# Nanobody mutations against a LysR family transcriptional regulator

The target was a LysR family transcriptional regulator from Mycobacteriaceae.

Target sequence: MELRQLEAFVAVATELHFGRAAEKVGIGQPTLSDMMRRLEREMGTPLLRRNTRRVALTAAGTDLLDRAKTMLNEVSIAGAAVQRIAQGEAGTVRLGITPLAAPILAKHLLDLWVRRLRTSR

Starting nanobody, numbered sequentially along the chain: QVQLVESGGGLVQPGGSLRLSCAASGFTKGTPNIAWFRQAPGKEREGVSWLNGAVDIPTYVDSVKDRFTISRHNANNTVYLQMNMLKPEDTAIYYCAATKGFGIAVGPSEFAYWGQGTQVTVSS

The predicted pose of the binder on its target:
Amino acid sequence: MELRQLEAFVAVATELHFGRAAEKVGIGQPTLSDMMRRLEREMGTPLLRRNTRRVALTAAGTDLLDRAKTMLNEVSIAGAAVQRIAQGEAGTVRLGITPLAAPILAKHLLDLWVRRLRTSR
Amino acid sequence: QVQLVESGGGLVQPGGSLRLSCAASGFTKGTPNIAWFRQAPGKEREGVSWLNGAVDIPTYVDSVKDRFTISRHNANNTVYLQMNMLKPEDTAIYYCAATKGFGIAVGPSEFAYWGQGTQVTVSS
Repeated sequence: MELRQLEAFVAVATELHFGRAAEKVGIGQPTLSDMMRRLEREMGTPLLRRNTRRVALTAAGTDLLDRAKTMLNEVSIAGAAVQRIAQGEAGTVRLGITPLAAPILAKHLLDLWVRRLRTSR
Repeated sequence: QVQLVESGGGLVQPGGSLRLSCAASGFTKGTPNIAWFRQAPGKEREGVSWLNGAVDIPTYVDSVKDRFTISRHNANNTVYLQMNMLKPEDTAIYYCAATKGFGIAVGPSEFAYWGQGTQVTVSS
């Protein structure tokens, strides 16, 4: 399960229309549909019902929507908090305070943590 | 061609309010993430508030939480930063920035497009 899949799922689940969600996300509708099928395969259950006229959430899809919004918000909050720690340590170095290995390490951990959340799970 | 134009900066007394606007144009792929960064004299540029394009959930740094509000008006492709209870430490050049595509972005290196900035001064 990837963060991009969750972002795309939130868009589909909010718009309840693949065309509008695809426009919001900025990818092709076939690509968006494939992402949703992959997510459903990974979860082992349908998250969306797709009849000839409507997109709707399943019970599992409704639960995932609430959780996905919370998770995506927490990722943004965590990234902002860690970034401010790194910037505070960088500001300390510019003020002539003796640099410490901890500031360099904190920046590396921030970069690795953000990349981990974007690229894998 | 993507353009971001900030406005609404100025001089205000402590405790006052300002509303910054970021008019966005030229985006052809999706709703970008929009963020406000600021740079005080002699300091590094820092993130202030983020609005994720896919979820429209705002994020704030602790120092501005409960005082600043980021919002998007889709009808005119404008993002606002309402700044209330302003303090002297809020004095900075404020920049809006946007990503190329969807995906969570936090640090300034992840934002491809930047406005020219608008000055906010909180002082007597």

All structures and effects on binding described here were computed predictions, not measurements.

## Thr31Asn/Val106Gln/Glu110Gly

This variant was predicted to destabilize the complex, so the starting design remained the incumbent. In that design, Thr31 in CDR1 formed a backbone hydrogen bond with target Lys24. In CDR3, Val106 rested on target Gly79 and Gln83, and Glu110 formed a salt bridge with target Arg118. The variant could not be placed reliably on the target. Losing a charge pair and making a hydrophobic contact polar may both have contributed.

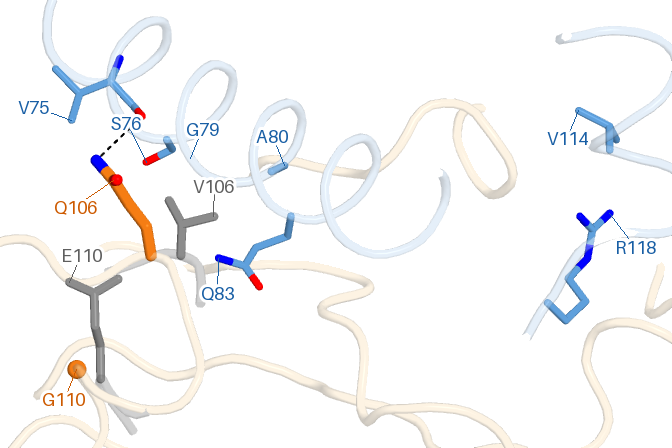
Val106Gln and Glu110Gly near target Gly79, Gln83 and Arg118, with old side chains in gray, new ones in orange and target residues in blue. Throughout, dashed lines are the polar contacts of just the one model drawn; some don't hold up in repeat predictions, and the text doesn't count them.

## Ile104Thr

The predicted effect of Ile104Thr in CDR3 was neutral, and the incumbent stayed. Ile104 lay against target Val75, with backbone hydrogen bonds to target Glu7 and Arg118. Threonine lost the Arg118 bond but kept the rest and added a side-chain hydrogen bond to Glu7, while binder Thr59 gained one to target Asn73. The gains and loss apparently balanced.

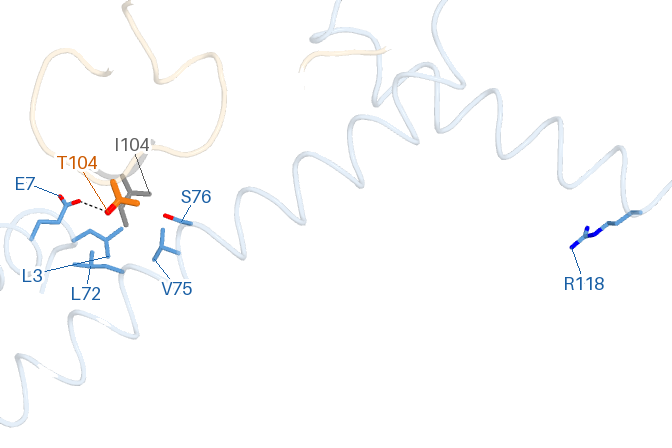
Ile104Thr among target Glu7, Val75 and Arg118.

## Gly53Glu

Gly53Glu in CDR2 was expected to neither help nor hurt, and was not kept. Like glycine, glutamate only grazed target Lys24, forming no salt bridge. Binder Asn52 and Ala54 lost their hydrogen bonds to target Glu7 and Lys24, and binder Val55 traded target Val10 for Leu72. New contacts from binder Phe102 to Lys24 and Ile104 to Leu72 may have compensated.

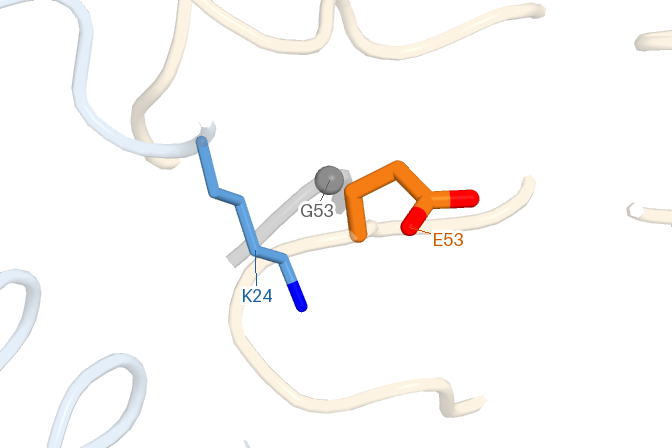
Gly53Glu beside target Lys24.

## Gly103Phe/Ile104Phe/Pro108Gln

These CDR3 mutations were together predicted to be damaging and were dropped. Gly103 had sat at the fringe of target Glu7 and Arg118, Ile104 against target Val75, and Pro108 just within reach of target Gln83. No dependable binding mode emerged for the variant. Adjacent aromatic rings may have crowded the loop, although no mutation could be singled out.

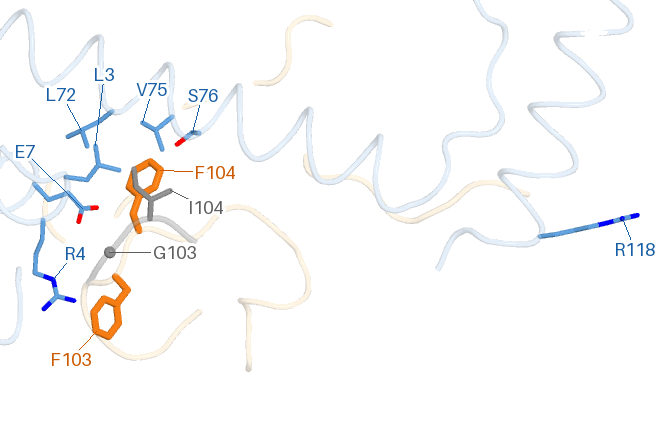
Gly103Phe and Ile104Phe near target Glu7, Val75 and Arg118.

## Gly30His

With Gly30His in CDR1, the nanobody was expected to be a weaker binder, and the incumbent stood. Gly30 had formed a hydrogen bond with target Glu23, backbone to backbone, whereas the variant's placement was uncertain. Glycine can adopt conformations that are costly for other residues, and this close approach may have needed one.

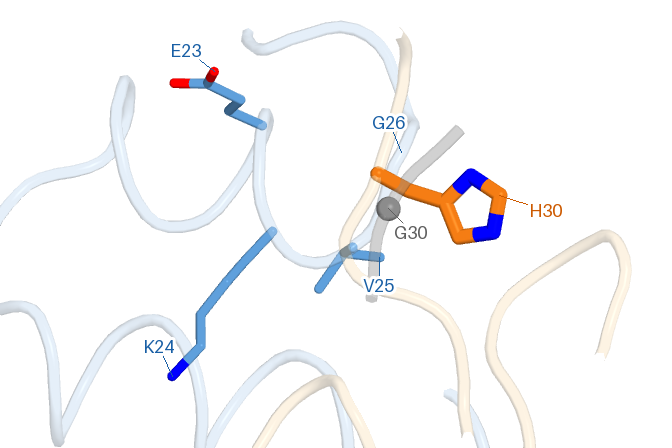
Gly30His near target Glu23, Lys24, Val25 and Gly26.

## Thr99Val/Lys100Glu/Pro108Gln

This CDR3 variant was predicted to stabilize the complex and became the incumbent. Positions 99 and 100 had no persistent target contact before or after, and Gln108 merely brushed target Gln83, as proline had. The gains lay elsewhere: binder Phe102 reached target Ala8 and Met35, and binder Thr59 formed a hydrogen bond with target Asn73. The mutations may have adjusted how the loop sat, but their individual shares were unknown.

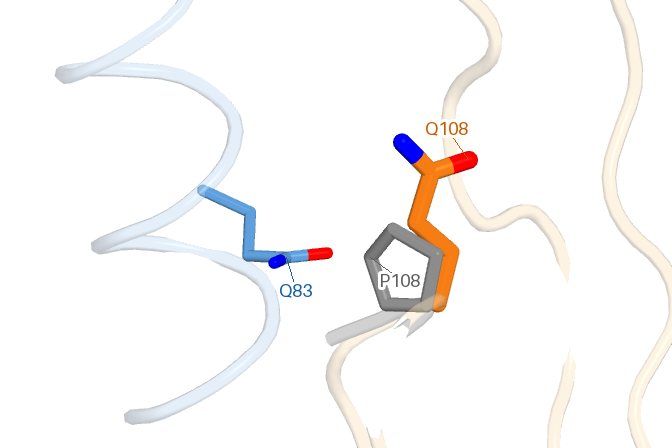
Pro108Gln beside target Gln83.

## Asp56Trp/Phe102Leu/Gly107Val

The predicted effect of this combination was strongly negative, and it was discarded. Asp56 in CDR2 had formed a salt bridge with target Lys24. In CDR3, Phe102 had covered target Arg4, Glu7, Ala8, Val25, Ile27 and Met35, while Gly107 skirted target Gln83. The variant had no trustworthy pose, so the cause stayed open among a lost charge, added bulk and a smaller side chain at 102.

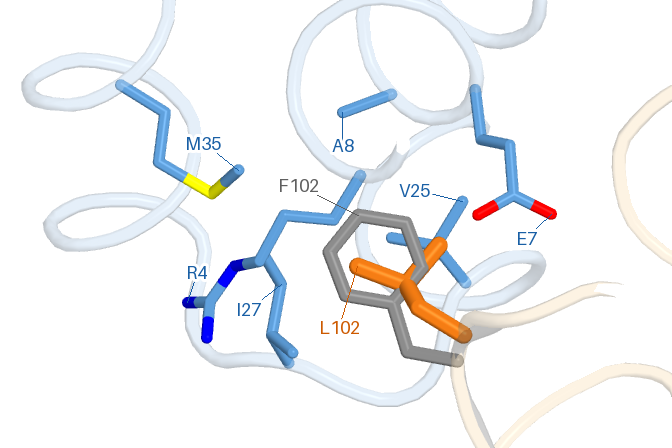
Phe102Leu among target Arg4, Glu7, Ala8, Val25, Ile27 and Met35.

## Val55Phe/Asp56Lys/Ile104Phe

This variant was expected to be a much weaker binder than the incumbent, which remained. Val55 in CDR2 had nestled against target Glu7 and Val10, Asp56 had paired with target Lys24, and Ile104 had lain on target Leu72 and Val75. The variant could not be positioned with confidence. Lys56 would plausibly repel Lys24, and the phenylalanines may have been too large for their sites.

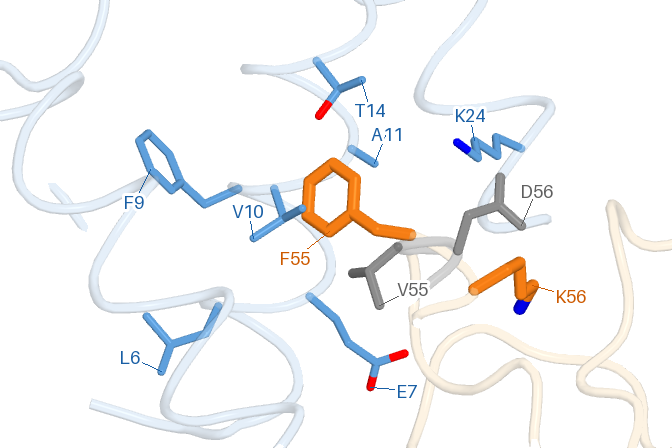
Val55Phe and Asp56Lys near target Glu7, Val10 and Lys24, with the variant superimposed on the incumbent's pose.

## Ile34Met

Ile34Met in CDR1 was predicted to be tolerated, without benefit, and was not adopted. Neither residue made lasting contact with the target, so this hydrophobic exchange probably had little bearing on the interface.

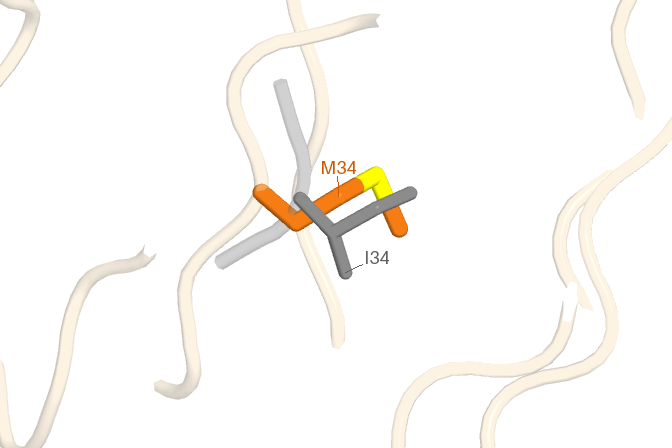
Ile34Met, with no target residue near enough to be shown.

## Ala54Ser

Ala54Ser in CDR2 left predicted binding essentially unchanged, and the incumbent was retained. Both small side chains made only glancing contact with target Glu7, Ala11, Lys24 and Val25, and the added hydroxyl found no hydrogen-bond partner on the target.

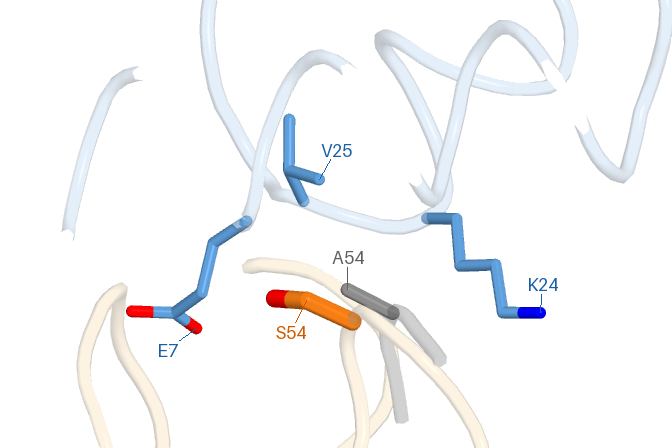
Ala54Ser near target Glu7, Lys24 and Val25.

## Ala54Val

The predicted effect of Ala54Val was also neutral, so alanine stayed. Valine pressed more fully against target Glu7, Ala11 and Val25 and made a backbone hydrogen bond to target Lys24, while binder Val55 reached target Leu72. However, binder Asp56 lost its salt bridge with Lys24, which may have cancelled those gains.

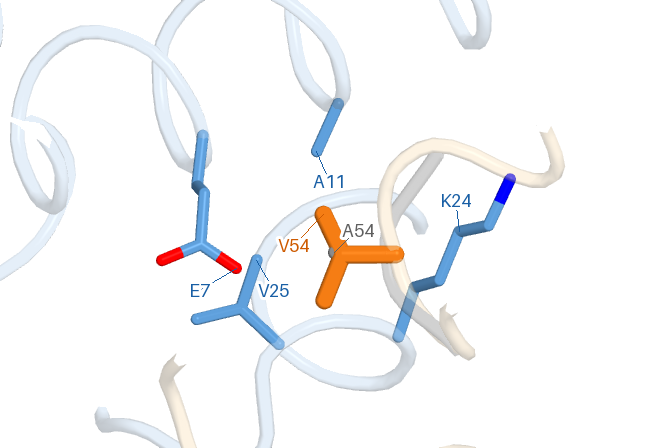
Ala54Val among target Glu7, Ala11, Lys24 and Val25.

## Asp56Glu

Asp56Glu was predicted to be tolerated but did not displace the incumbent. The longer acid preserved the salt bridge with target Lys24 and also lay along that residue, while binder Val55 gained contact with target Leu72. Either acid seemed able to serve the lysine equally well.

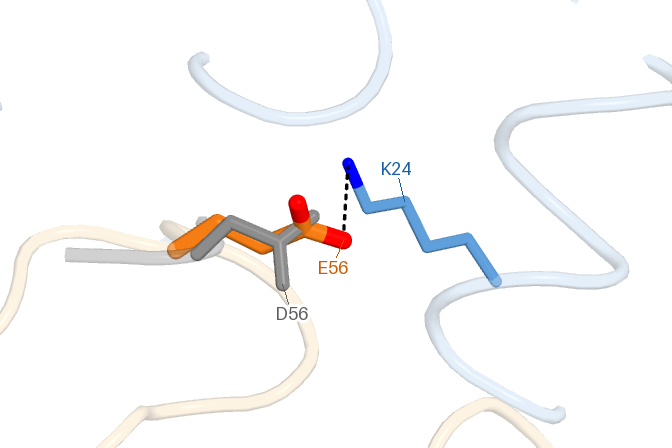
Asp56Glu beside target Lys24.

## Phe102Leu

On its own, Phe102Leu was predicted to be advantageous, and this variant became the incumbent. Leucine kept the contacts with target Glu7 and Val25 but, in this model, gave up those with Arg4, Ala8, Ile27 and Met35. A reduced footprint did not explain the gain, though a smaller hydrophobic side chain may have fitted more easily. The result suggested that Asp56Trp, Gly107Val or their combination with leucine had caused the earlier predicted loss.

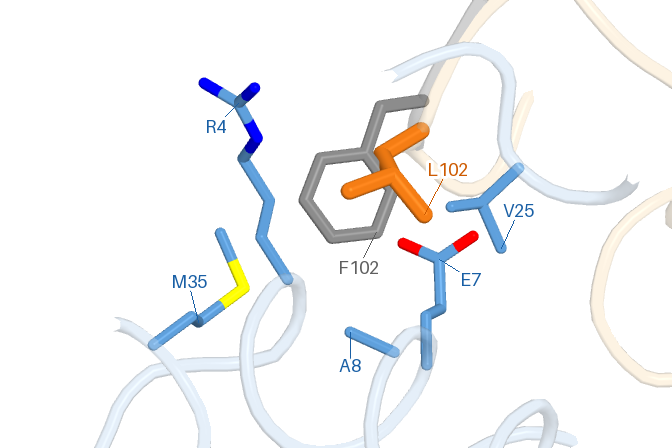
Phe102Leu near target Arg4, Glu7, Ala8, Val25 and Met35, with the Phe102 binder superimposed on the variant's pose.

## Val55Thr

Val55Thr was predicted to stabilize the complex greatly and was carried forward in the new incumbent. Valine had been touching target Val10. Threonine touched both Val10 and Glu7, and binder Ile57 gained contact with target Leu72. Threonine has nearly the shape of valine, with a hydroxyl in place of a methyl group, which may suit a surface that is partly hydrophobic and partly acidic. No new hydrogen bond appeared, so the contacts only partly accounted for so large an effect.

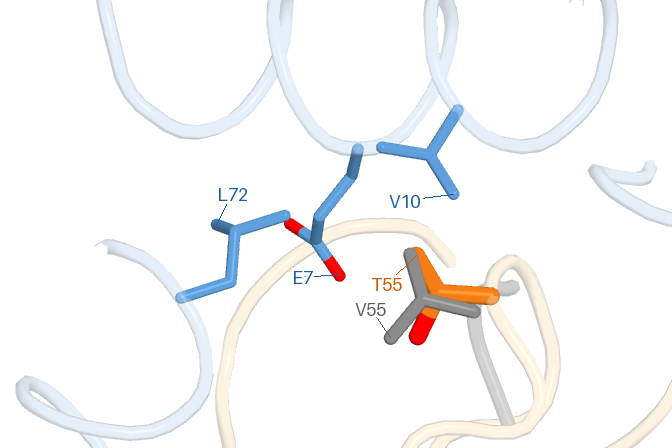
Val55Thr among target Glu7, Val10 and Leu72.

## Ile57Val

Ile57Val in CDR2 was expected to make little difference, and isoleucine was kept. The shorter side chain still met target Lys69 and Asn73 but no longer reached Leu72. That contact therefore seemed unlikely to be the main source of the preceding gain.

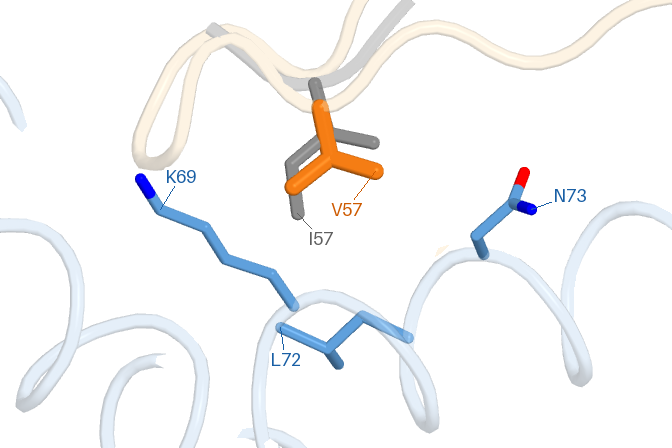
Ile57Val against target Lys69, Leu72 and Asn73.

## Lys29Arg

No appreciable change in binding was predicted for Lys29Arg in CDR1, leaving the incumbent in place. Both basic residues only skimmed target Val25 and the loop residue Gly26, which offered no acidic side chain for arginine to engage.

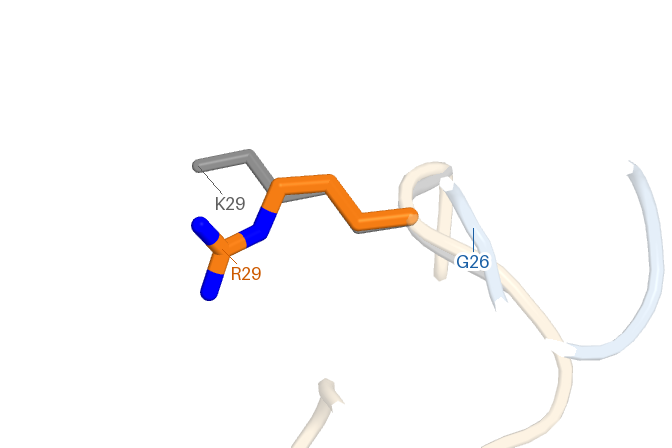
Lys29Arg near target Gly26.

## Leu102Asp

Leu102Asp was expected to hurt badly and was rejected. In the incumbent, leucine now lay against target Arg4, Glu7 and Val25. Aspartate kept contact with Arg4 and formed a salt bridge to it but lost Glu7 and Val25, although binder Ala54 picked up Val25. The new charge pair probably could not repay the loss of hydrophobic contact and the cost of placing an acid near Glu7.

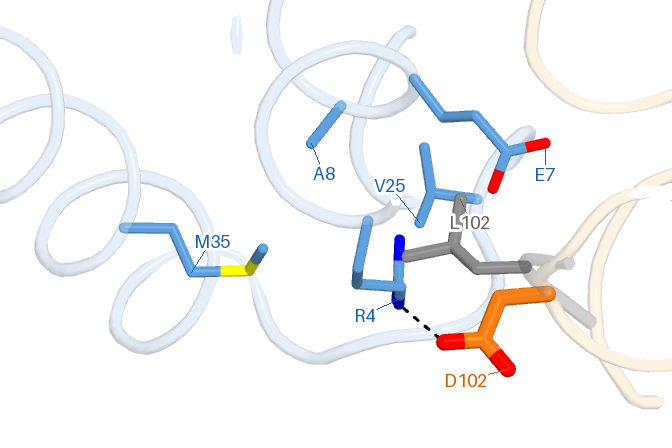
Leu102Asp among target Arg4, Glu7, Ala8, Val25 and Met35.

## Ile104Phe

Ile104Phe alone was predicted to destabilize the complex, so the incumbent held. Phenylalanine kept isoleucine's contacts with target Leu72, Val75 and Ser76 and extended to Leu3 and Glu7. The wider contact brought no benefit, perhaps because the ring crowded the space between the target's helices. This fitted the predicted losses for both earlier combinations containing Phe104, and the tolerance of the smaller threonine.

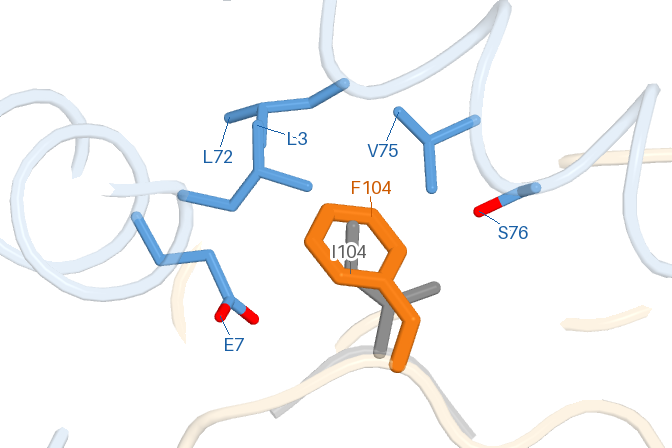
Ile104Phe among target Leu3, Glu7, Leu72, Val75 and Ser76.

## The final design and what the target favors

The best design carried Val55Thr/Thr99Val/Lys100Glu/Phe102Leu/Pro108Gln. It was expected to be a much stronger binder than the starting nanobody, and its interface was modelled with confidence.

Final sequence: QVQLVESGGGLVQPGGSLRLSCAASGFTKGTPNIAWFRQAPGKEREGVSWLNGATDIPTYVDSVKDRFTISRHNANNTVYLQMNMLKPEDTAIYYCAAVEGLGIAVGQSEFAYWGQGTQVTVSS

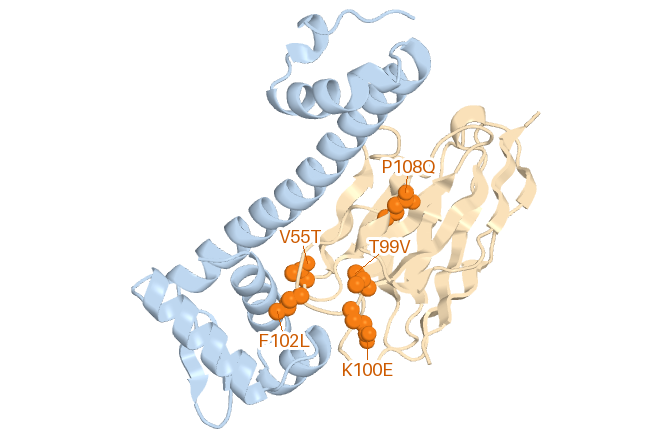
The whole final complex, with the target in pale blue, the binder in pale orange and side chains that differ from the start as orange spheres.

The predictions favored compact side chains in CDR2 and CDR3, fitted against a largely helical surface. Around target Glu7, the clearest preferences were threonine at binder position 55, beside target Val10, and leucine at 102, against target Arg4 and Val25. Binder Asn52 and the backbone of Gly103 supplied hydrogen bonds to Glu7. Target Lys24 met the backbone of binder Thr31 and an acid at 56, where aspartate and glutamate were equally acceptable.

Along the target helix from Lys69 to Ala80, binder Trp50, Ile57, Thr59, Ile104 and Val106 provided the packing, with Thr59 hydrogen-bonded to target Asn73. The backbone of framework Arg45 bonded to target Gln87. Modest branched residues suited positions 57 and 104, where valine and threonine, respectively, were also tolerated. Val99, Glu100 and Gln108 were favored as a group, apparently through an indirect effect.

The predictions argued against aspartate at 102, phenylalanine at 104 and histidine in place of Gly30. Bulky residues at 55, 56, 103 or 107, lysine at 56, and Thr31Asn, Val106Gln and Glu110Gly appeared only in unfavorable combinations, so those warnings were less certain. Overall, the predictions favored side chains matched to the size and polarity of their site, and an extra contact or salt bridge was no guarantee of improvement.